# Side-chain replacements in a nanobody against the RRM domain of zebrafish RNA-binding protein 44

Target, the RRM domain of Danio rerio RNA-binding protein 44: SLLCITCLPGNITEHEVLLWFEKYNPTNVCISAFSNNTRAAIVYLKSYIDAKAAVEDLNGRSLQGHAVQVVHLSG

Starting nanobody (VHH): EVQLQASGGGLVQPGGSLRLSCAASGITLSDYILSWYRQAPGKQREVVATIYLHDFILYQDSVEGRFTISRDMAKNTVYLQMNSLKPEDTAVYFCNALKIGDEKEDYWGQGTQVTVSS

Predicted complex (target, then binder):
């Protein structure tokens, strides 16, 4: 399962994103889009159940003062 | 060998249109997250549009409504249709293909210059 996280701070790192999702057992993370002011990241999770739980928990939450969006890229 | 070949740039007047193409060889684009980036002189490279798996699409605020990203699986090509062009759209445009799972693949094309000037 892949999650797309948008509206992240422009200086966010892959490690910080990984820590934010650690409860849901992510296995890989990368910054998938970047600009001066914001970033998007992709989080890879093996468990579909964990991915759904992460979206329900984290979508719309604030990270470093930014309201982030979490979207499940499901097939 | 993986190659992404970007083309379609040029000189255009404000309000004009261009269509950028990025043809891929060595990979099948259906498995990849596809993006167009641009870099203006003296600025950092920035995302313009991304098409994710299952056709979830995001645009930079400054281009939404004017630019359209699309892909053609039969031609293994991703496109950027740019309408209502403005001088601030002047940049070198790059295509990117990203696949993530247990391993990460990240490929970049050569840039194509877009110049919007009267």
């Amino acid at each position: 399962s892949l999650l797309c996280i948008t509206c992240l701070p422009g200086n966010i790192t892959e490690h910080e994103v990984l820590l934010w999702f650690e409860k849901y057992n992510p296995t890989n993370v990368c910054i998938s889009a970047f600009s001066n002011n914001t970033r998007a990241a992709i989080v890879y999770l093996k468990s579909y159940i964990d991915a759904k739980a992460a979206v329900e928990d984290l979508n719309g939450r604030s990270l470093q003062g930014h309201a982030v969006q979490v979207v499940h890229l499901s097939g | 060998e993986v190659q992404l070949q970007a083309s379609g740039g040029g000189l255009v007047q404000p309000g004009g249109s261009l269509r950028l193409s990025c043809a891929a060889s060595g990979i099948t684009l259906s498995d990849y997250i596809l993006s167009w980036y641009r870099q203006a002189p003296g600025k950092q490279r920035e995302v313009v549009a991304t098409i994710y798996l299952h056709d979830f699409i995001l645009y930079q605020d400054s281009v939404e409504g004017r630019f359209t990203i699309s892909r053609d699986m039969a031609k293994n090509t991703v496109y950027l249709q740019m309408n209502s062009l403005k001088p601030e759209d002047t940049a070198v445009y790059f295509c990117n293909a990203l696949k993530i799972g247990d391993e990460k693949e990240d490929y970049w094309g050569q840039g194509t210059q877009v110049t919007v000037s009267s």

Numbering runs sequentially along each chain, without an antibody scheme. All structures and binding changes here were computed, and none was measured.

The site lay mainly on the target's β-strands. Binder I33, in CDR1, rested on target I42. In CDR2, Y52 and F56 covered target C4 and L73, while H54 hydrogen-bonded to the backbone of target S74. CDR3 ran past target L2 and N28 through C30, reaching K46, and framework V47 met the target loop at A33 and F34.

## Y52R and L53M

Predicted binding after Y52R and L53M in CDR2 was far worse than that of the running best, the starting nanobody. Y52 had lain against target C4, I42 and L73, whereas L53 only grazed target L2. The variant had no reliable pose. A charge on that hydrophobic patch is the likelier culprit, though neither replacement was tried alone.

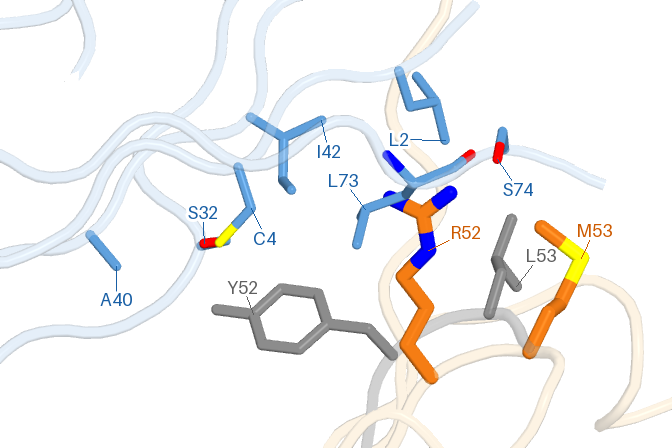
Y52R and L53M overlaid on the earlier pose near target C4, I42 and L73, with old side chains gray, new ones orange and target residues blue. These views use one predicted model apiece and draw its polar contacts as dashes; the text counts only contacts that most of the models share.

## L98Y and I100N

The prediction for L98Y with I100N, both in CDR3, was strongly unfavorable. L98 had touched target C30, and I100 had nestled against target L2, N28 and V29. No dependable complex emerged, perhaps because tyrosine added bulk while asparagine gave up nonpolar surface.

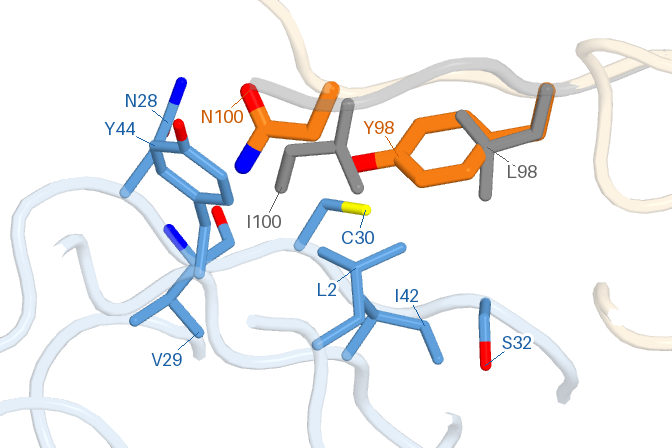
L98Y and I100N overlaid on the earlier pose near target L2, N28, V29 and C30.

## I100W

I100W yielded a binder expected to grip the target far less firmly than the running best. Its position on the target became uncertain. The space beside target L2, N28 and V29 that held isoleucine probably could not accept a broad, rigid indole.

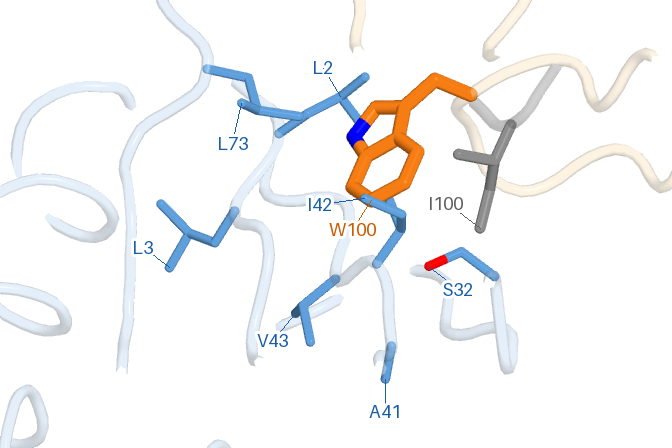
I100W overlaid on the earlier pose near target L2, S32 and I42.

## I33L and I100L

The I33L and I100L variant lost much of its predicted affinity. Both replacements preserved size and hydrophobicity but moved a branch point, one over target I42 and the other beside target L2. Shape may have mattered, although without a credible pose neither could be singled out.

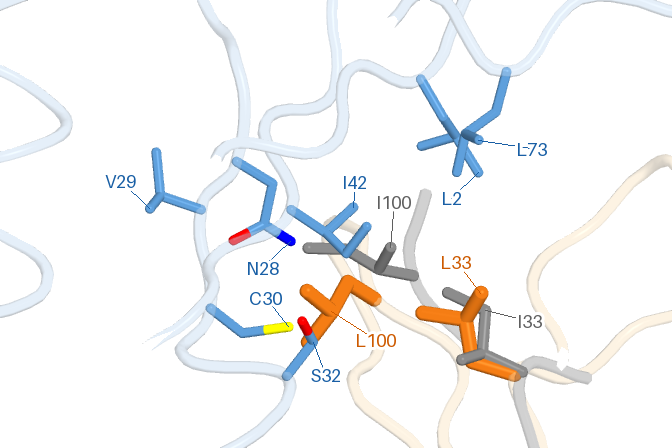
I33L and I100L overlaid on the earlier pose near target L2, N28 and I42.

## I100Y and D102T

In the models, I100Y with D102T appeared to compromise binding severely. The pair put a large ring in the isoleucine's place beside target L2 and removed the carboxylate that had formed a salt bridge with target K46. Either could explain why the variant found no convincing placement.

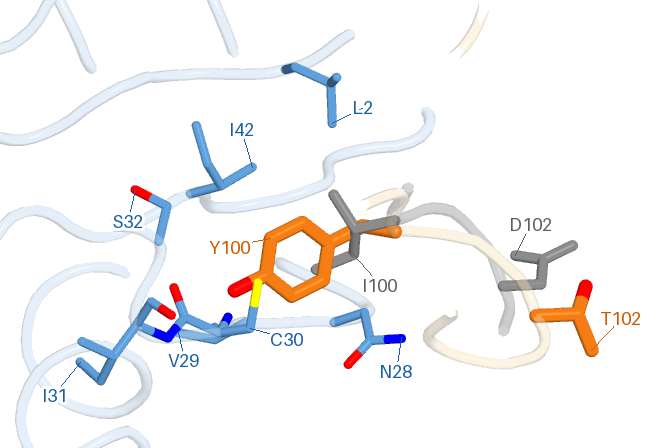
I100Y and D102T overlaid on the earlier pose near target L2, N28 and V29.

## H54A and I100L

Given H54A and I100L, the nanobody was predicted to bind much worse. H54 had packed against target S74 and G75 and bonded to the S74 backbone, which an alanine side chain cannot do. The pose was unresolved, and the leucine's share of the loss remained unknown.

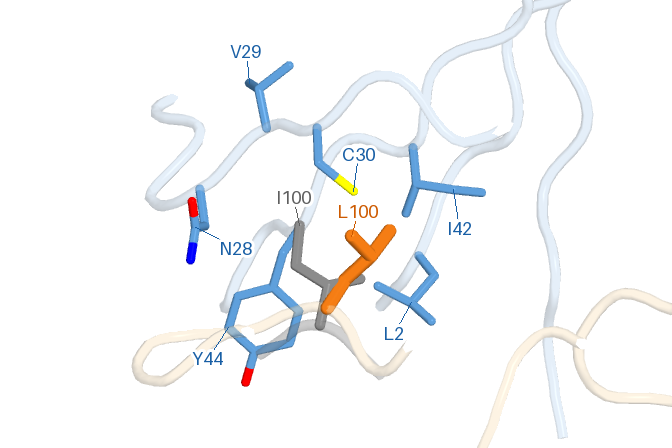
I100L overlaid on the earlier pose near target L2, N28, V29 and I42.

## L53Y and E103Q

Computed binding after L53Y and E103Q was about on par with that of the running best. Y53 settled against target L2, which leucine had only skimmed, and Q103 stayed as marginal to target N28 as glutamate had been. Both positions seemed peripheral, and the starting nanobody remained the running best.

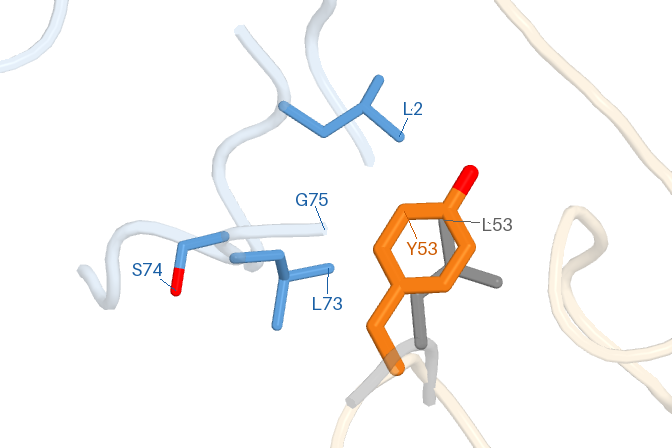
L53Y beside target L2, L73, S74 and G75.

## I33V and E103Y

For I33V with E103Y, the computed verdict was strongly unfavorable, and the binding geometry was uncertain. Valine shortened the side chain that had reached target I42, while tyrosine added a ring near target N28. Since E103 had contributed little contact, I suspect the valine, but the ring could also have interfered.

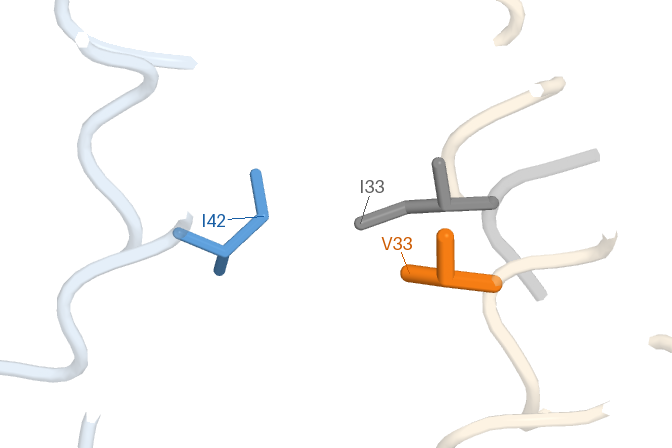
I33V beside target I42.

## Y52G and F56E

Y52G and F56E produced a binder with a far weaker predicted grip and no trustworthy pose. Together they removed both CDR2 rings from target C4 and L73. That presumably left a hydrophobic surface uncovered, with a carboxylate poorly suited to it nearby.

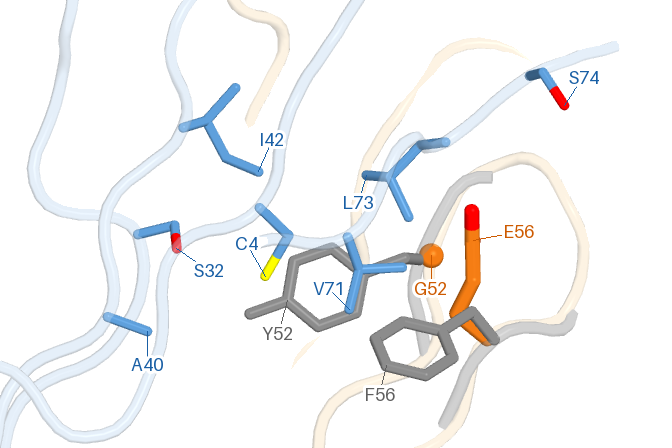
Y52G and F56E overlaid on the earlier pose near target C4, I42 and L73.

## L58T

The L58T variant suffered a large drop in predicted affinity and could not be placed reliably. L58, in CDR2, had only brushed target C4 and T6, so its contacts did not explain the result. A smaller, polar, β-branched residue may have disturbed the nanobody's own packing.

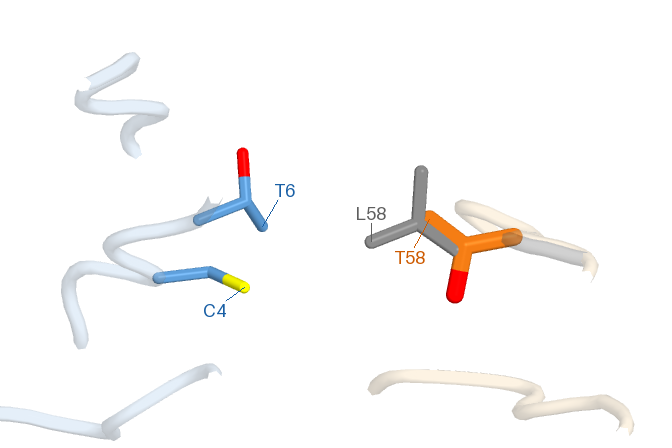
L58T overlaid on the earlier pose near target C4 and T6.

## D102E

D102E appeared to boost binding in the models and became the running best. Aspartate had formed a salt bridge with target K46, whereas glutamate packed against both Y44 and K46. The extra methylene probably supplied reach and packing surface while keeping the charge.

Other contacts shifted too. H54 now bonded to the backbone of target L73, F56 lay on target C4 and T6, L58 met target F34, and I100 reached target I42.

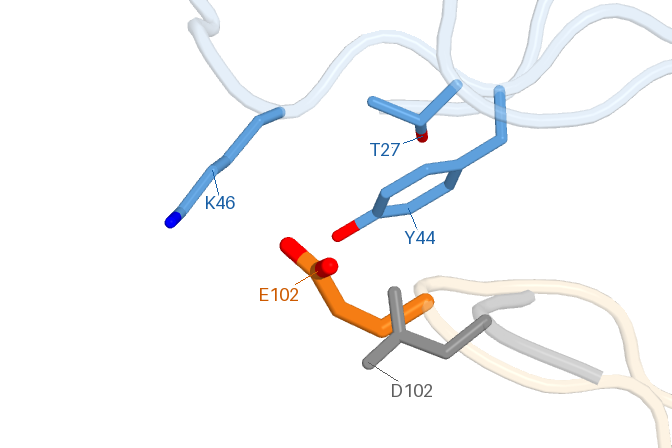
D102E beside target T27, Y44 and K46.

## L98Y

With L98Y added to the D102E design, the nanobody was expected to bind far worse. L98 now made only a glancing contact with target C30, yet tyrosine left no well-defined complex. Crowding seems more plausible than a lost contact, and this replacement may also have sufficed to sink the earlier pairing with I100N.

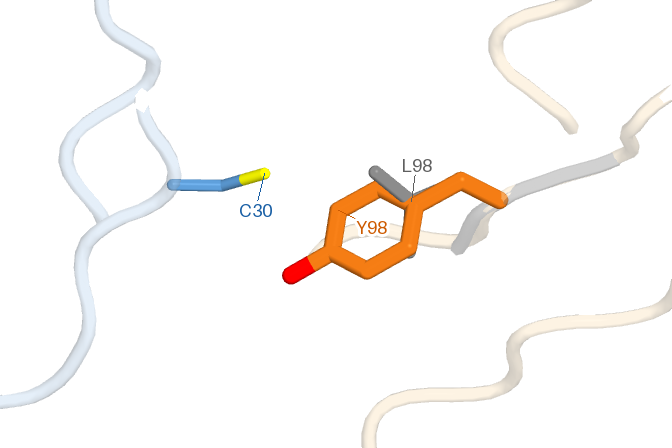
L98Y overlaid on the earlier pose near target C30.

## L98Y and I100V

Modelled binding after L98Y and I100V was far below that of the running best, again without a reliable pose. Valine trimmed the side chain lying against target L2, N28 and I42. It did not rescue the tyrosine near target C30, and its own effect could not be read.

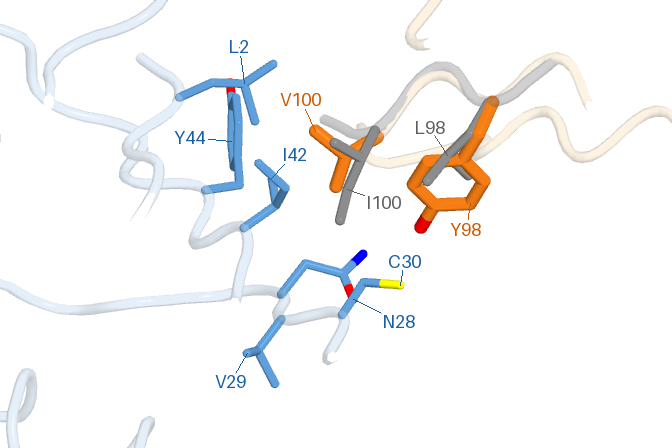
L98Y and I100V overlaid on the earlier pose near target L2, N28, C30 and I42.

## H54A and L58A

The predicted effect of H54A with L58A was strongly unfavorable. A54 lost the hydrogen bond to the backbone of target L73 and kept no consistent contact, while A58 still touched target F34. That points toward the histidine, although L58T had shown that position 58 was sensitive too.

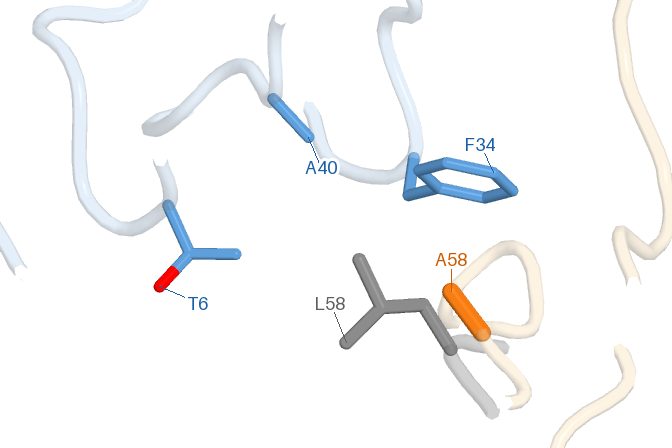
L58A beside target T6, F34 and A40.

## I100L and G101T

I100L and G101T yielded a binder predicted to grip far more firmly, and both were carried forward alongside D102E. L100 kept the contacts with target L2, N28 and I42 and added V29. T101 retained glycine's backbone hydrogen bond to target N28 and laid its side chain on target Y44. E102 also gained a backbone hydrogen bond to N28.

CDR3 seemed to fit more closely along this strand, but neither replacement could take sole credit. I100L had appeared in two earlier losses, with different partners and before D102E, so its value may depend on context.

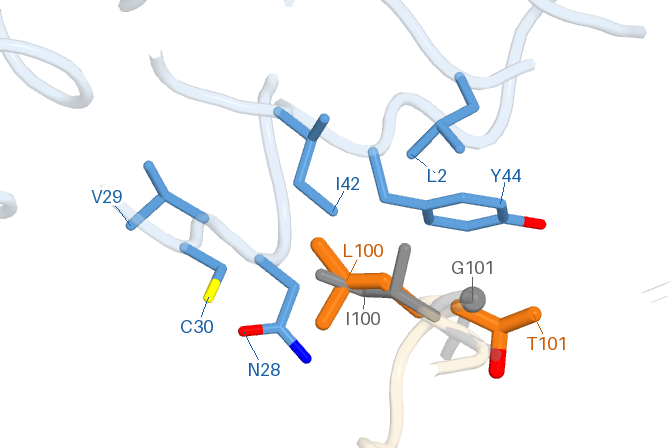
I100L and G101T beside target L2, N28, V29, I42 and Y44.

## F56W and L58R

The F56W and L58R variant lost a great deal of computed affinity and had no dependable pose. Tryptophan enlarged the ring lying on target C4 and T6, and arginine put a charge where leucine had met target F34. Crowding, poorer hydrophobic packing or both could have been responsible.

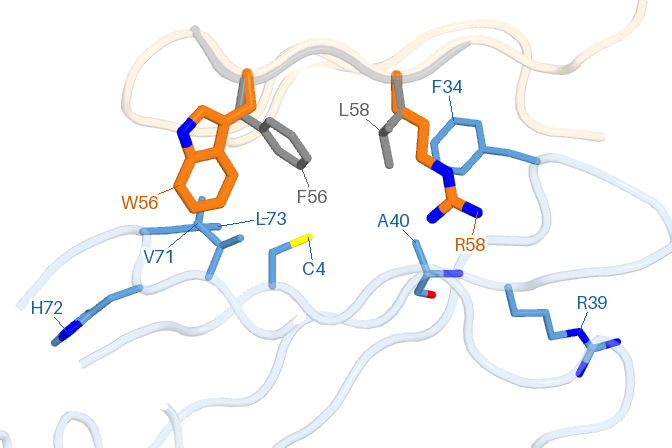
F56W and L58R overlaid on the earlier pose near target C4, F34 and R39.

## What this target wants from a binder

The best design overall carried I100L, G101T and D102E, with a confidently modelled interface and far better predicted binding than the start.

Final nanobody: EVQLQASGGGLVQPGGSLRLSCAASGITLSDYILSWYRQAPGKQREVVATIYLHDFILYQDSVEGRFTISRDMAKNTVYLQMNSLKPEDTAVYFCNALKLTEEKEDYWGQGTQVTVSS

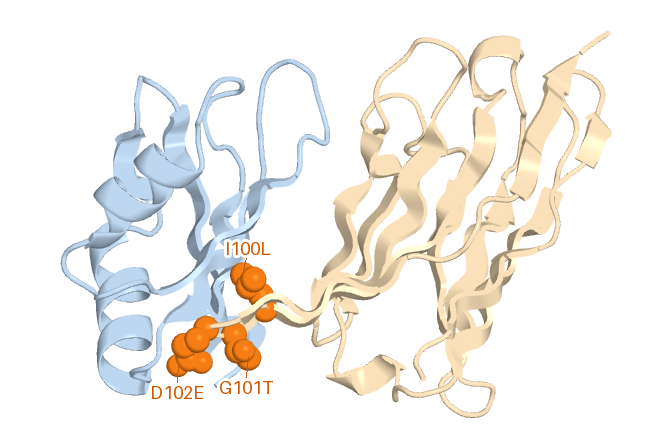
The final complex, with the target pale blue, the binder pale orange and side chains that differ from the start as orange spheres.

The predictions favored a hydrophobic center, with binder I33 on target I42 and aromatic Y52 and F56 around target C4. At the edges, H54 bonded to the backbone of target L73, and V47, T50 and L58 gathered on target F34. Framework D61 added a backbone hydrogen bond to that same phenylalanine.

In CDR3, they favored a medium aliphatic side chain at 100, threonine at 101 against target Y44, and glutamate at 102, which in the final model both packed on and salt-bridged target K46. The backbone at 101 and 102 hydrogen-bonded to target N28.

The clearest things to avoid, each predicted to be costly alone, were tyrosine at 98, tryptophan at 100 and threonine at 58. Paired replacements also argued, less directly, against charging the CDR2 hydrophobic contacts, altering I33 or truncating H54.